# Reading mutations in a minibinder for ribosomal protein uL23

How can a binder cover a surface where oily side chains sit beside charged ones? Burying nonpolar groups is generally favorable, but polar groups stripped of water need new partners. This site on large ribosomal subunit protein uL23 from Planctomycetota poses that problem for an 88-residue helical minibinder.

Target sequence: MLEPHYILRRPLLTEKSTQAMESANMYTFEVDRRASKRDIKAAVEKAFGVTVEKVNTQNRKGGSRRFRYGTVEAGEWKRATVRIAEGQKIDLF

Starting binder: SERAVRRSLRYLMRENRDPDWVAFRAMLIMKGVAEEYRDDVDEALRLVLFIVRQVSRRFLGGSPEHVERFLEEHPPMKKVLEEVKARQ

Predicted structure:
Amino acid sequence: MLEPHYILRRPLLTEKSTQAMESANMYTFEVDRRASKRDIKAAVEKAFGVTVEKVNTQNRKGGSRRFRYGTVEAGEWKRATVRIAEGQKIDLF
Amino acid sequence: SERAVRRSLRYLMRENRDPDWVAFRAMLIMKGVAEEYRDDVDEALRLVLFIVRQVSRRFLGGSPEHVERFLEEHPPMKKVLEEVKARQ
């Protein structure tokens, strides 16, 4: 599962991530939980024709699912922040 | 291949209800098709249009007017389609 569409699931467009795009050329995506940093770098470079300089990842849970008296992990997802080479952009709009 | 495209779309649409999220991943599939078939413009265009129509049918409808409106609402997807058309 190395095709970009299996790795990259959606861009994350929060106030923090939008500032990072504008100030530091950093882009944030939800990615497949099994994707390595190498997989993410390759997917972004292939999909958008850019050079990725750095990938940071953080595992996220999908939120707690509430039962009557407890919680169960709903699922896992991974957040990736990628910095691309100066002078390049990813057009997400 | 067409079979791989259909499989990818089936997975994508089964699990996602947000049209923006589906359009993003569909755009990625379209980019992959455009690269795989860079030496066969007719096939690339056929598959890319198939993807767009399937996604539009899911969220708006299957008419040409619906497809046009869906593309206007999702510029990255429209851009990929136009790039493939420009190869003709």

All structures and effects described here come from computational prediction rather than measurement, and real binding may differ. Each mutant is built on and compared with the reference, the best design so far, and every mutation is in the binder.

## L28H

What is the expected effect of L28H on binding? It is expected to diminish binding greatly. Leu28, on binder helix 2, rests against target His5 and Leu8, whereas the mutant has no reliable placement on the target. A polar ring probably suits this spot poorly, and leucine stays.

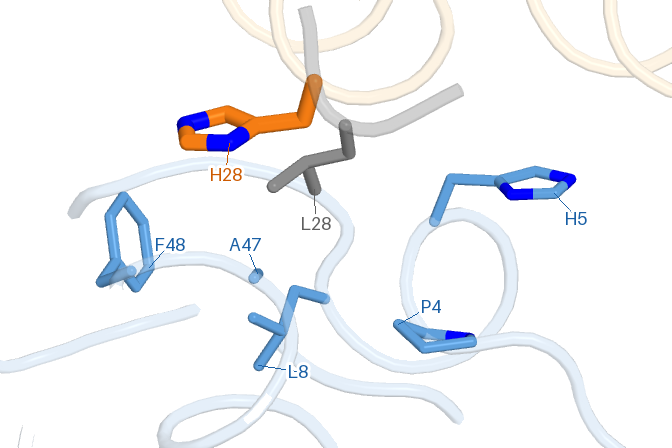
L28H beside target Pro4, His5, Leu8, Ala47 and Phe48, with the old side chain gray, the new one orange and target residues blue. In every panel, a dashed line is a polar contact in that particular model; the description keeps to bonds found in a majority of the models.

## Y11H + I29F

Is predicted binding up, down or flat after Y11H + I29F? Flat. On binder helix 1, Tyr11 grazes target Tyr6, while histidine finds no lasting partner. On helix 2, Phe29 meets target His5 just as isoleucine does, and binder Leu28 gains contact with target Phe48. Neither mutation is kept.

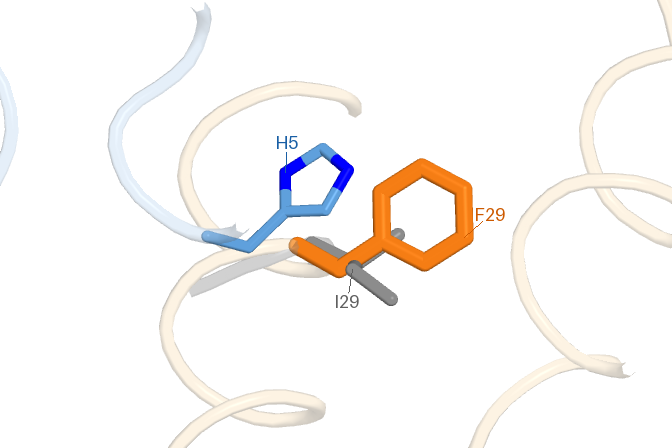
I29F beside target His5.

## F24S + R25E

What affinity change is expected for F24S + R25E? A large decrease. On binder helix 2, Phe24 nestles among target Leu8, Arg9, Arg10, Pro11, Phe29 and Phe48. Binder Arg25 hydrogen-bonds to the backbone of target His5 and lies against target Arg9 despite their like charges. With the ring removed and the charge reversed, no convincing complex emerges. Either mutation could be responsible, and both are dropped.

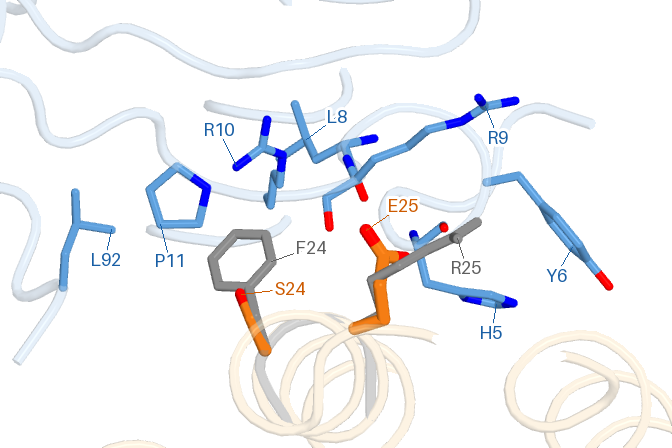
F24S + R25E laid onto the reference pose, near target His5, Leu8, Arg9 and Pro11.

## F24S

Is F24S alone likely to hurt the interaction? Yes, it is predicted to hurt badly. Even with binder Arg25 intact, the mutant cannot be placed with confidence. Small, polar serine presumably leaves empty the space that the ring fills beside target Pro11, Phe29 and Phe48. The reference stands.

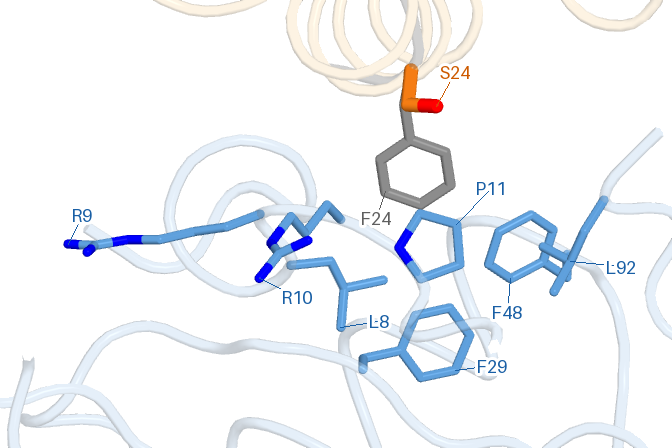
F24S laid onto the reference pose, among target Leu8, Pro11, Phe29 and Phe48.

## L28R

Does modelled binding drop with L28R? Yes, it drops steeply. Leucine's contacts with target His5 and Leu8 give way to an uncertain binding mode. As with histidine, the likely trouble is polarity where nonpolar packing is preferred, now with a full charge to bury. Leucine again stays.

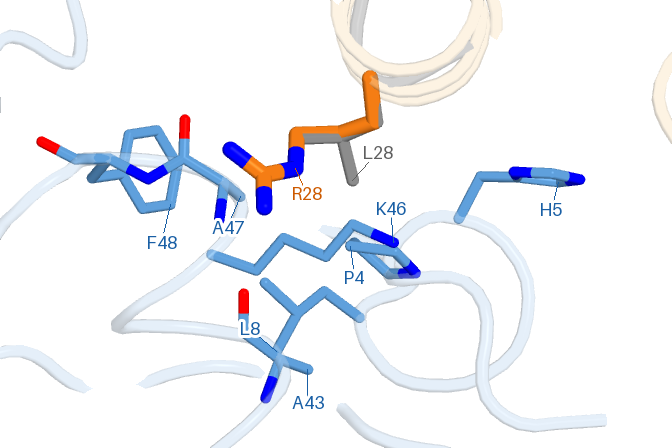
L28R laid onto the reference pose, near target Pro4, His5, Leu8, Lys46 and Phe48.

## F24W

What should F24W do to binding? It is expected to enhance binding. Tryptophan touches the same target residues as phenylalanine, although binder Pro75 loses contact with target Phe93. The larger ring may cover the patch more fully, but the contacts alone do not explain the gain. This mutant becomes the reference.

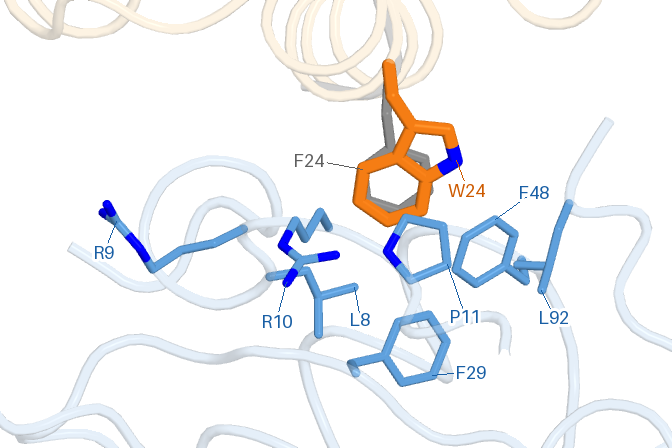
F24W among target Leu8, Arg9, Arg10, Pro11, Phe29 and Phe48.

## N16S + P76L

Up, down or flat: where does predicted binding go after N16S + P76L? Up. Binder position 16, in a loop, makes no steady contact in either form. On helix 5, Pro76 touches target Phe93, and leucine reaches target Leu92 as well. Added nonpolar contact is a plausible cause, though neither mutation is tested alone. Both are carried forward.

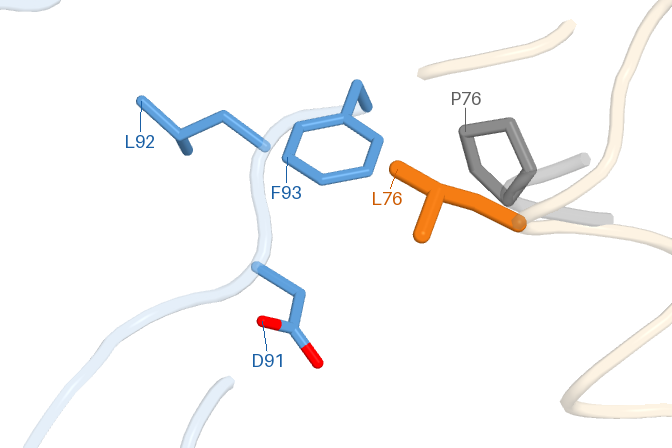
P76L beside target Asp91, Leu92 and Phe93.

## W21T + W24F

What is the expected affinity change for W21T + W24F? An increase. On binder helix 2, Trp21 leans on target Arg10, whereas threonine meets target Arg9. Binder position 24 keeps its partners. Binder Leu28 trades target Phe48 for Pro4, and binder Glu15 comes near the like charge of target Asp32.

Since tryptophan wins at position 24 earlier, the smaller residue at 21 may outweigh its loss or change which ring fits best. The pair enters the reference together.

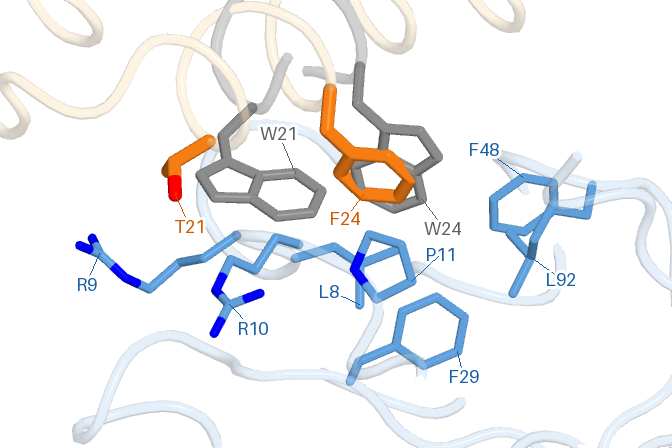
W21T + W24F near target Arg9, Arg10, Pro11, Phe29 and Phe48.

## E15Y + L76I

Is E15Y + L76I likely to harm the interaction? Yes, the predicted harm is severe. Glu15, on binder helix 1, forms a salt bridge with target Arg9, and tyrosine offers no stable contact in its place. Binder Leu76, which now rests on target Leu92, gives way to an isoleucine touching target Phe93. Binder Thr21 also loses target Arg9. The missing charge pair may matter, but so may the altered packing. Both mutations are discarded.

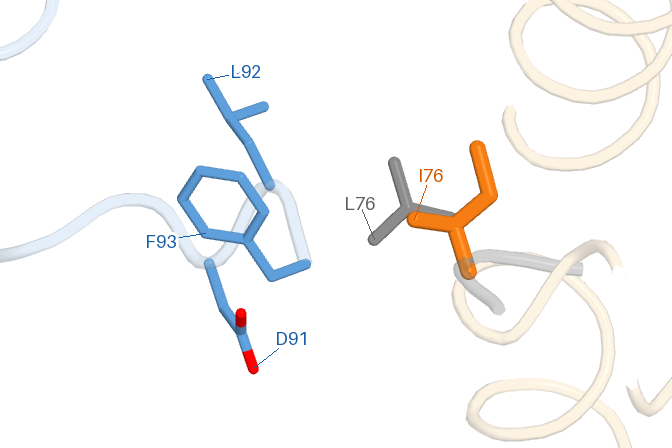
L76I beside target Asp91, Leu92 and Phe93.

## K85L

Judge K85L: does computed binding drop? No, it holds steady. Neither lysine nor leucine at this position on binder helix 5 engages the target consistently, which probably explains the indifference. The reference keeps lysine.

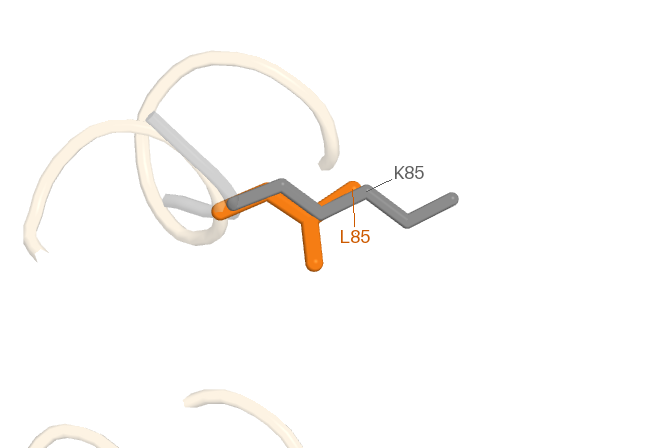
K85L, with no target residue close enough to be drawn.

## T21Y + F24Y

What effect is expected from T21Y + F24Y? Predicted binding is greatly diminished. In the reference, binder Thr21 touches target Arg9 and binder Phe24 sits against target Phe29, Phe48 and their neighbors. The mutant has no dependable bound arrangement. A buried hydroxyl at 24 or renewed bulk at 21 could be the cause, and neither mutation is retained.

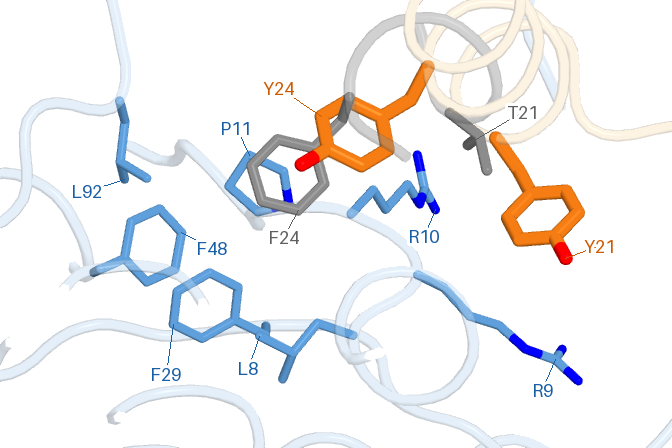
T21Y + F24Y near target Arg9, Arg10, Pro11, Phe29 and Phe48.

## F24W + L28V

Is modelled binding up, down or flat after F24W + L28V? Far down. Binder Leu28 lies against target Pro4, His5 and Leu8, one helical turn from binder Phe24, and changing both leaves the docking uncertain. Tryptophan's earlier success casts suspicion on valine, which is shorter and less suited to helices. That success comes with Trp21 in the binder, however, so the blame remains unsettled. The reference is unchanged.

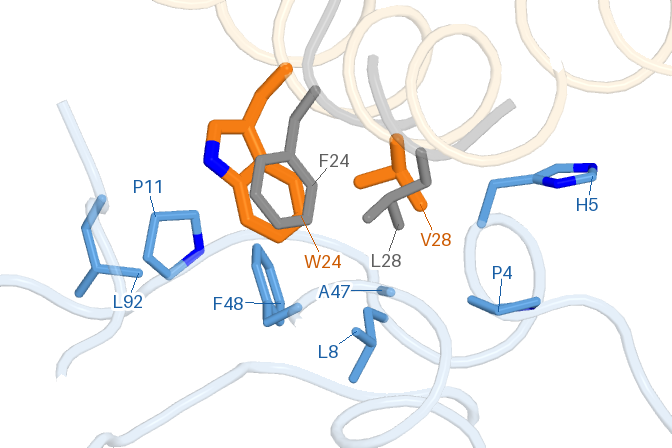
F24W + L28V near target Pro4, His5, Leu8, Pro11 and Phe48.

## S8D

What change in affinity is predicted for S8D? None to speak of. Ser8, on binder helix 1, touches and hydrogen-bonds to target His5, and aspartate extends both interactions to target Tyr6. The cost of taking water from a carboxylate may cancel the benefit. Serine stays.

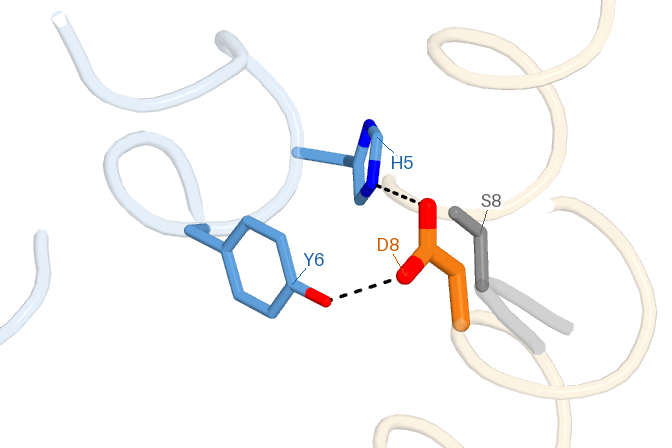
S8D beside target His5 and Tyr6.

## D18Q + K79R

Would D18Q + K79R be expected to hurt the interaction? No, it probably stays the same. Asp18, in a binder loop, only brushes target Arg10, while glutamine hydrogen-bonds to target Arg65 and touches target Phe67. On binder helix 5, Arg79 preserves lysine's salt bridge with target Asp91, adding packing and a hydrogen bond to that residue's backbone. The extra contacts bring no evident advantage, and neither mutation is kept.

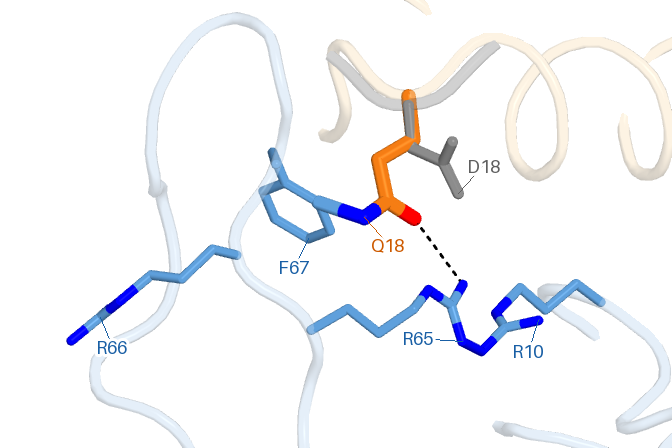
D18Q near target Arg10, Arg65, Arg66 and Phe67.

## L12H

Judge L12H: does predicted binding drop? No, it climbs. Leu12, on binder helix 1, scarcely reaches target His5. Histidine hydrogen-bonds to both the backbone and side chain of that residue and settles against target Tyr6.

Elsewhere, binder Asp18 gains a salt bridge with target Arg10, and binder Arg25 a hydrogen bond to the backbone of target Tyr6. Binder Ser8 gives up its bond and close packing with target His5, while binder Glu15 is no longer near target Asp32. A ring that can hydrogen-bond seems to suit this polar edge, and L12H joins the reference.

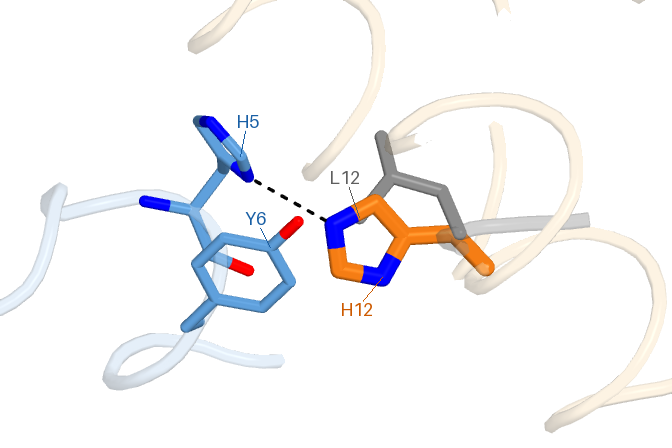
L12H beside target His5 and Tyr6.

## S8Y + R17I

How is S8Y + R17I expected to affect binding? It is expected to weaken binding sharply. Binder Ser8 now only skims target His5 and Tyr6, while tyrosine presses on that histidine. Binder loop position 17 has no steady partner before or after. These contacts do not explain the loss, and the pair is dropped.

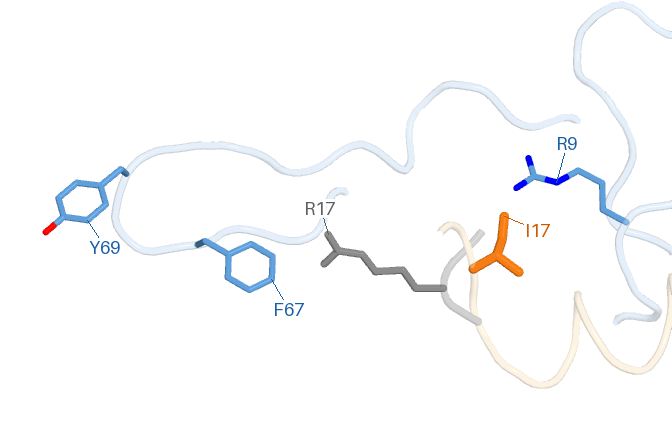
R17I with target Arg9, Phe67 and Tyr69.

## F24E

Up, down or flat: what is predicted for binding after F24E? Down, by a wide margin. Binder Phe24 lies among target Arg9, Arg10, Pro11, Phe29 and Phe48, and glutamate yields no trustworthy complex. Despite the nearby arginines, the spot appears to need a nonpolar ring rather than an opposite charge. Phenylalanine stays.

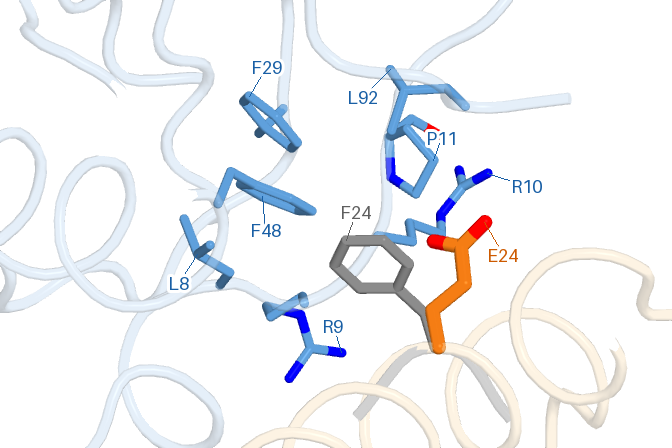
F24E laid onto the reference pose, among target Arg9, Arg10, Pro11, Phe29 and Phe48.

## What this target wants from a binder

The best design overall carries L12H + N16S + W21T + P76L. It ranks far above the start, and its interface is predicted with confidence.

Final binder: SERAVRRSLRYHMRESRDPDTVAFRAMLIMKGVAEEYRDDVDEALRLVLFIVRQVSRRFLGGSPEHVERFLEEHPLMKKVLEEVKARQ

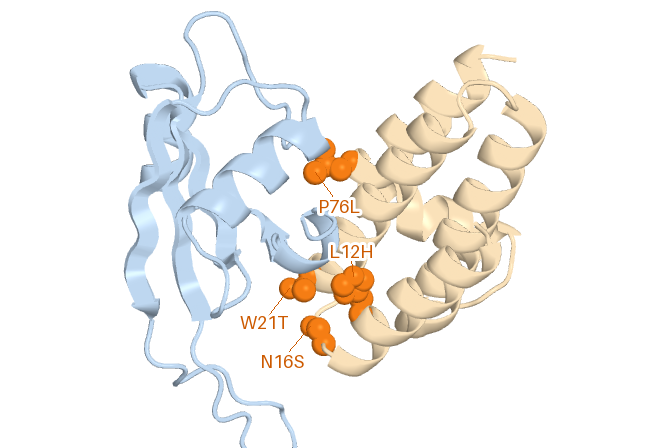
The final complex, with the target pale blue, the binder pale orange and side chains that differ from the start as orange spheres.

The predictions favor a nonpolar center on binder helix 2: phenylalanine at 24 against target Pro11, Phe29 and Phe48, and leucine at 28 against target Pro4, His5 and Leu8. Tryptophan at 24 helps in one setting, but Thr21 with Phe24 ranks above tryptophan at both positions.

Around that center, they favor histidine at binder position 12, hydrogen-bonding to target His5. The preferred design also sets binder Arg25 against the target backbone and binder Leu76 against target Leu92, while binder Glu15, Asp18 and Lys79 pair with target Arg9, Arg10 and Asp91, respectively. The separate contributions of these supporting residues are untested.

The predictions argue most directly against serine or glutamate at binder position 24 and histidine or arginine at 28. They also disfavor E15Y + L76I, T21Y + F24Y, F24W + L28V and S8Y + R17I as pairs. Extra contacts at the rim do not by themselves ensure stronger predicted binding.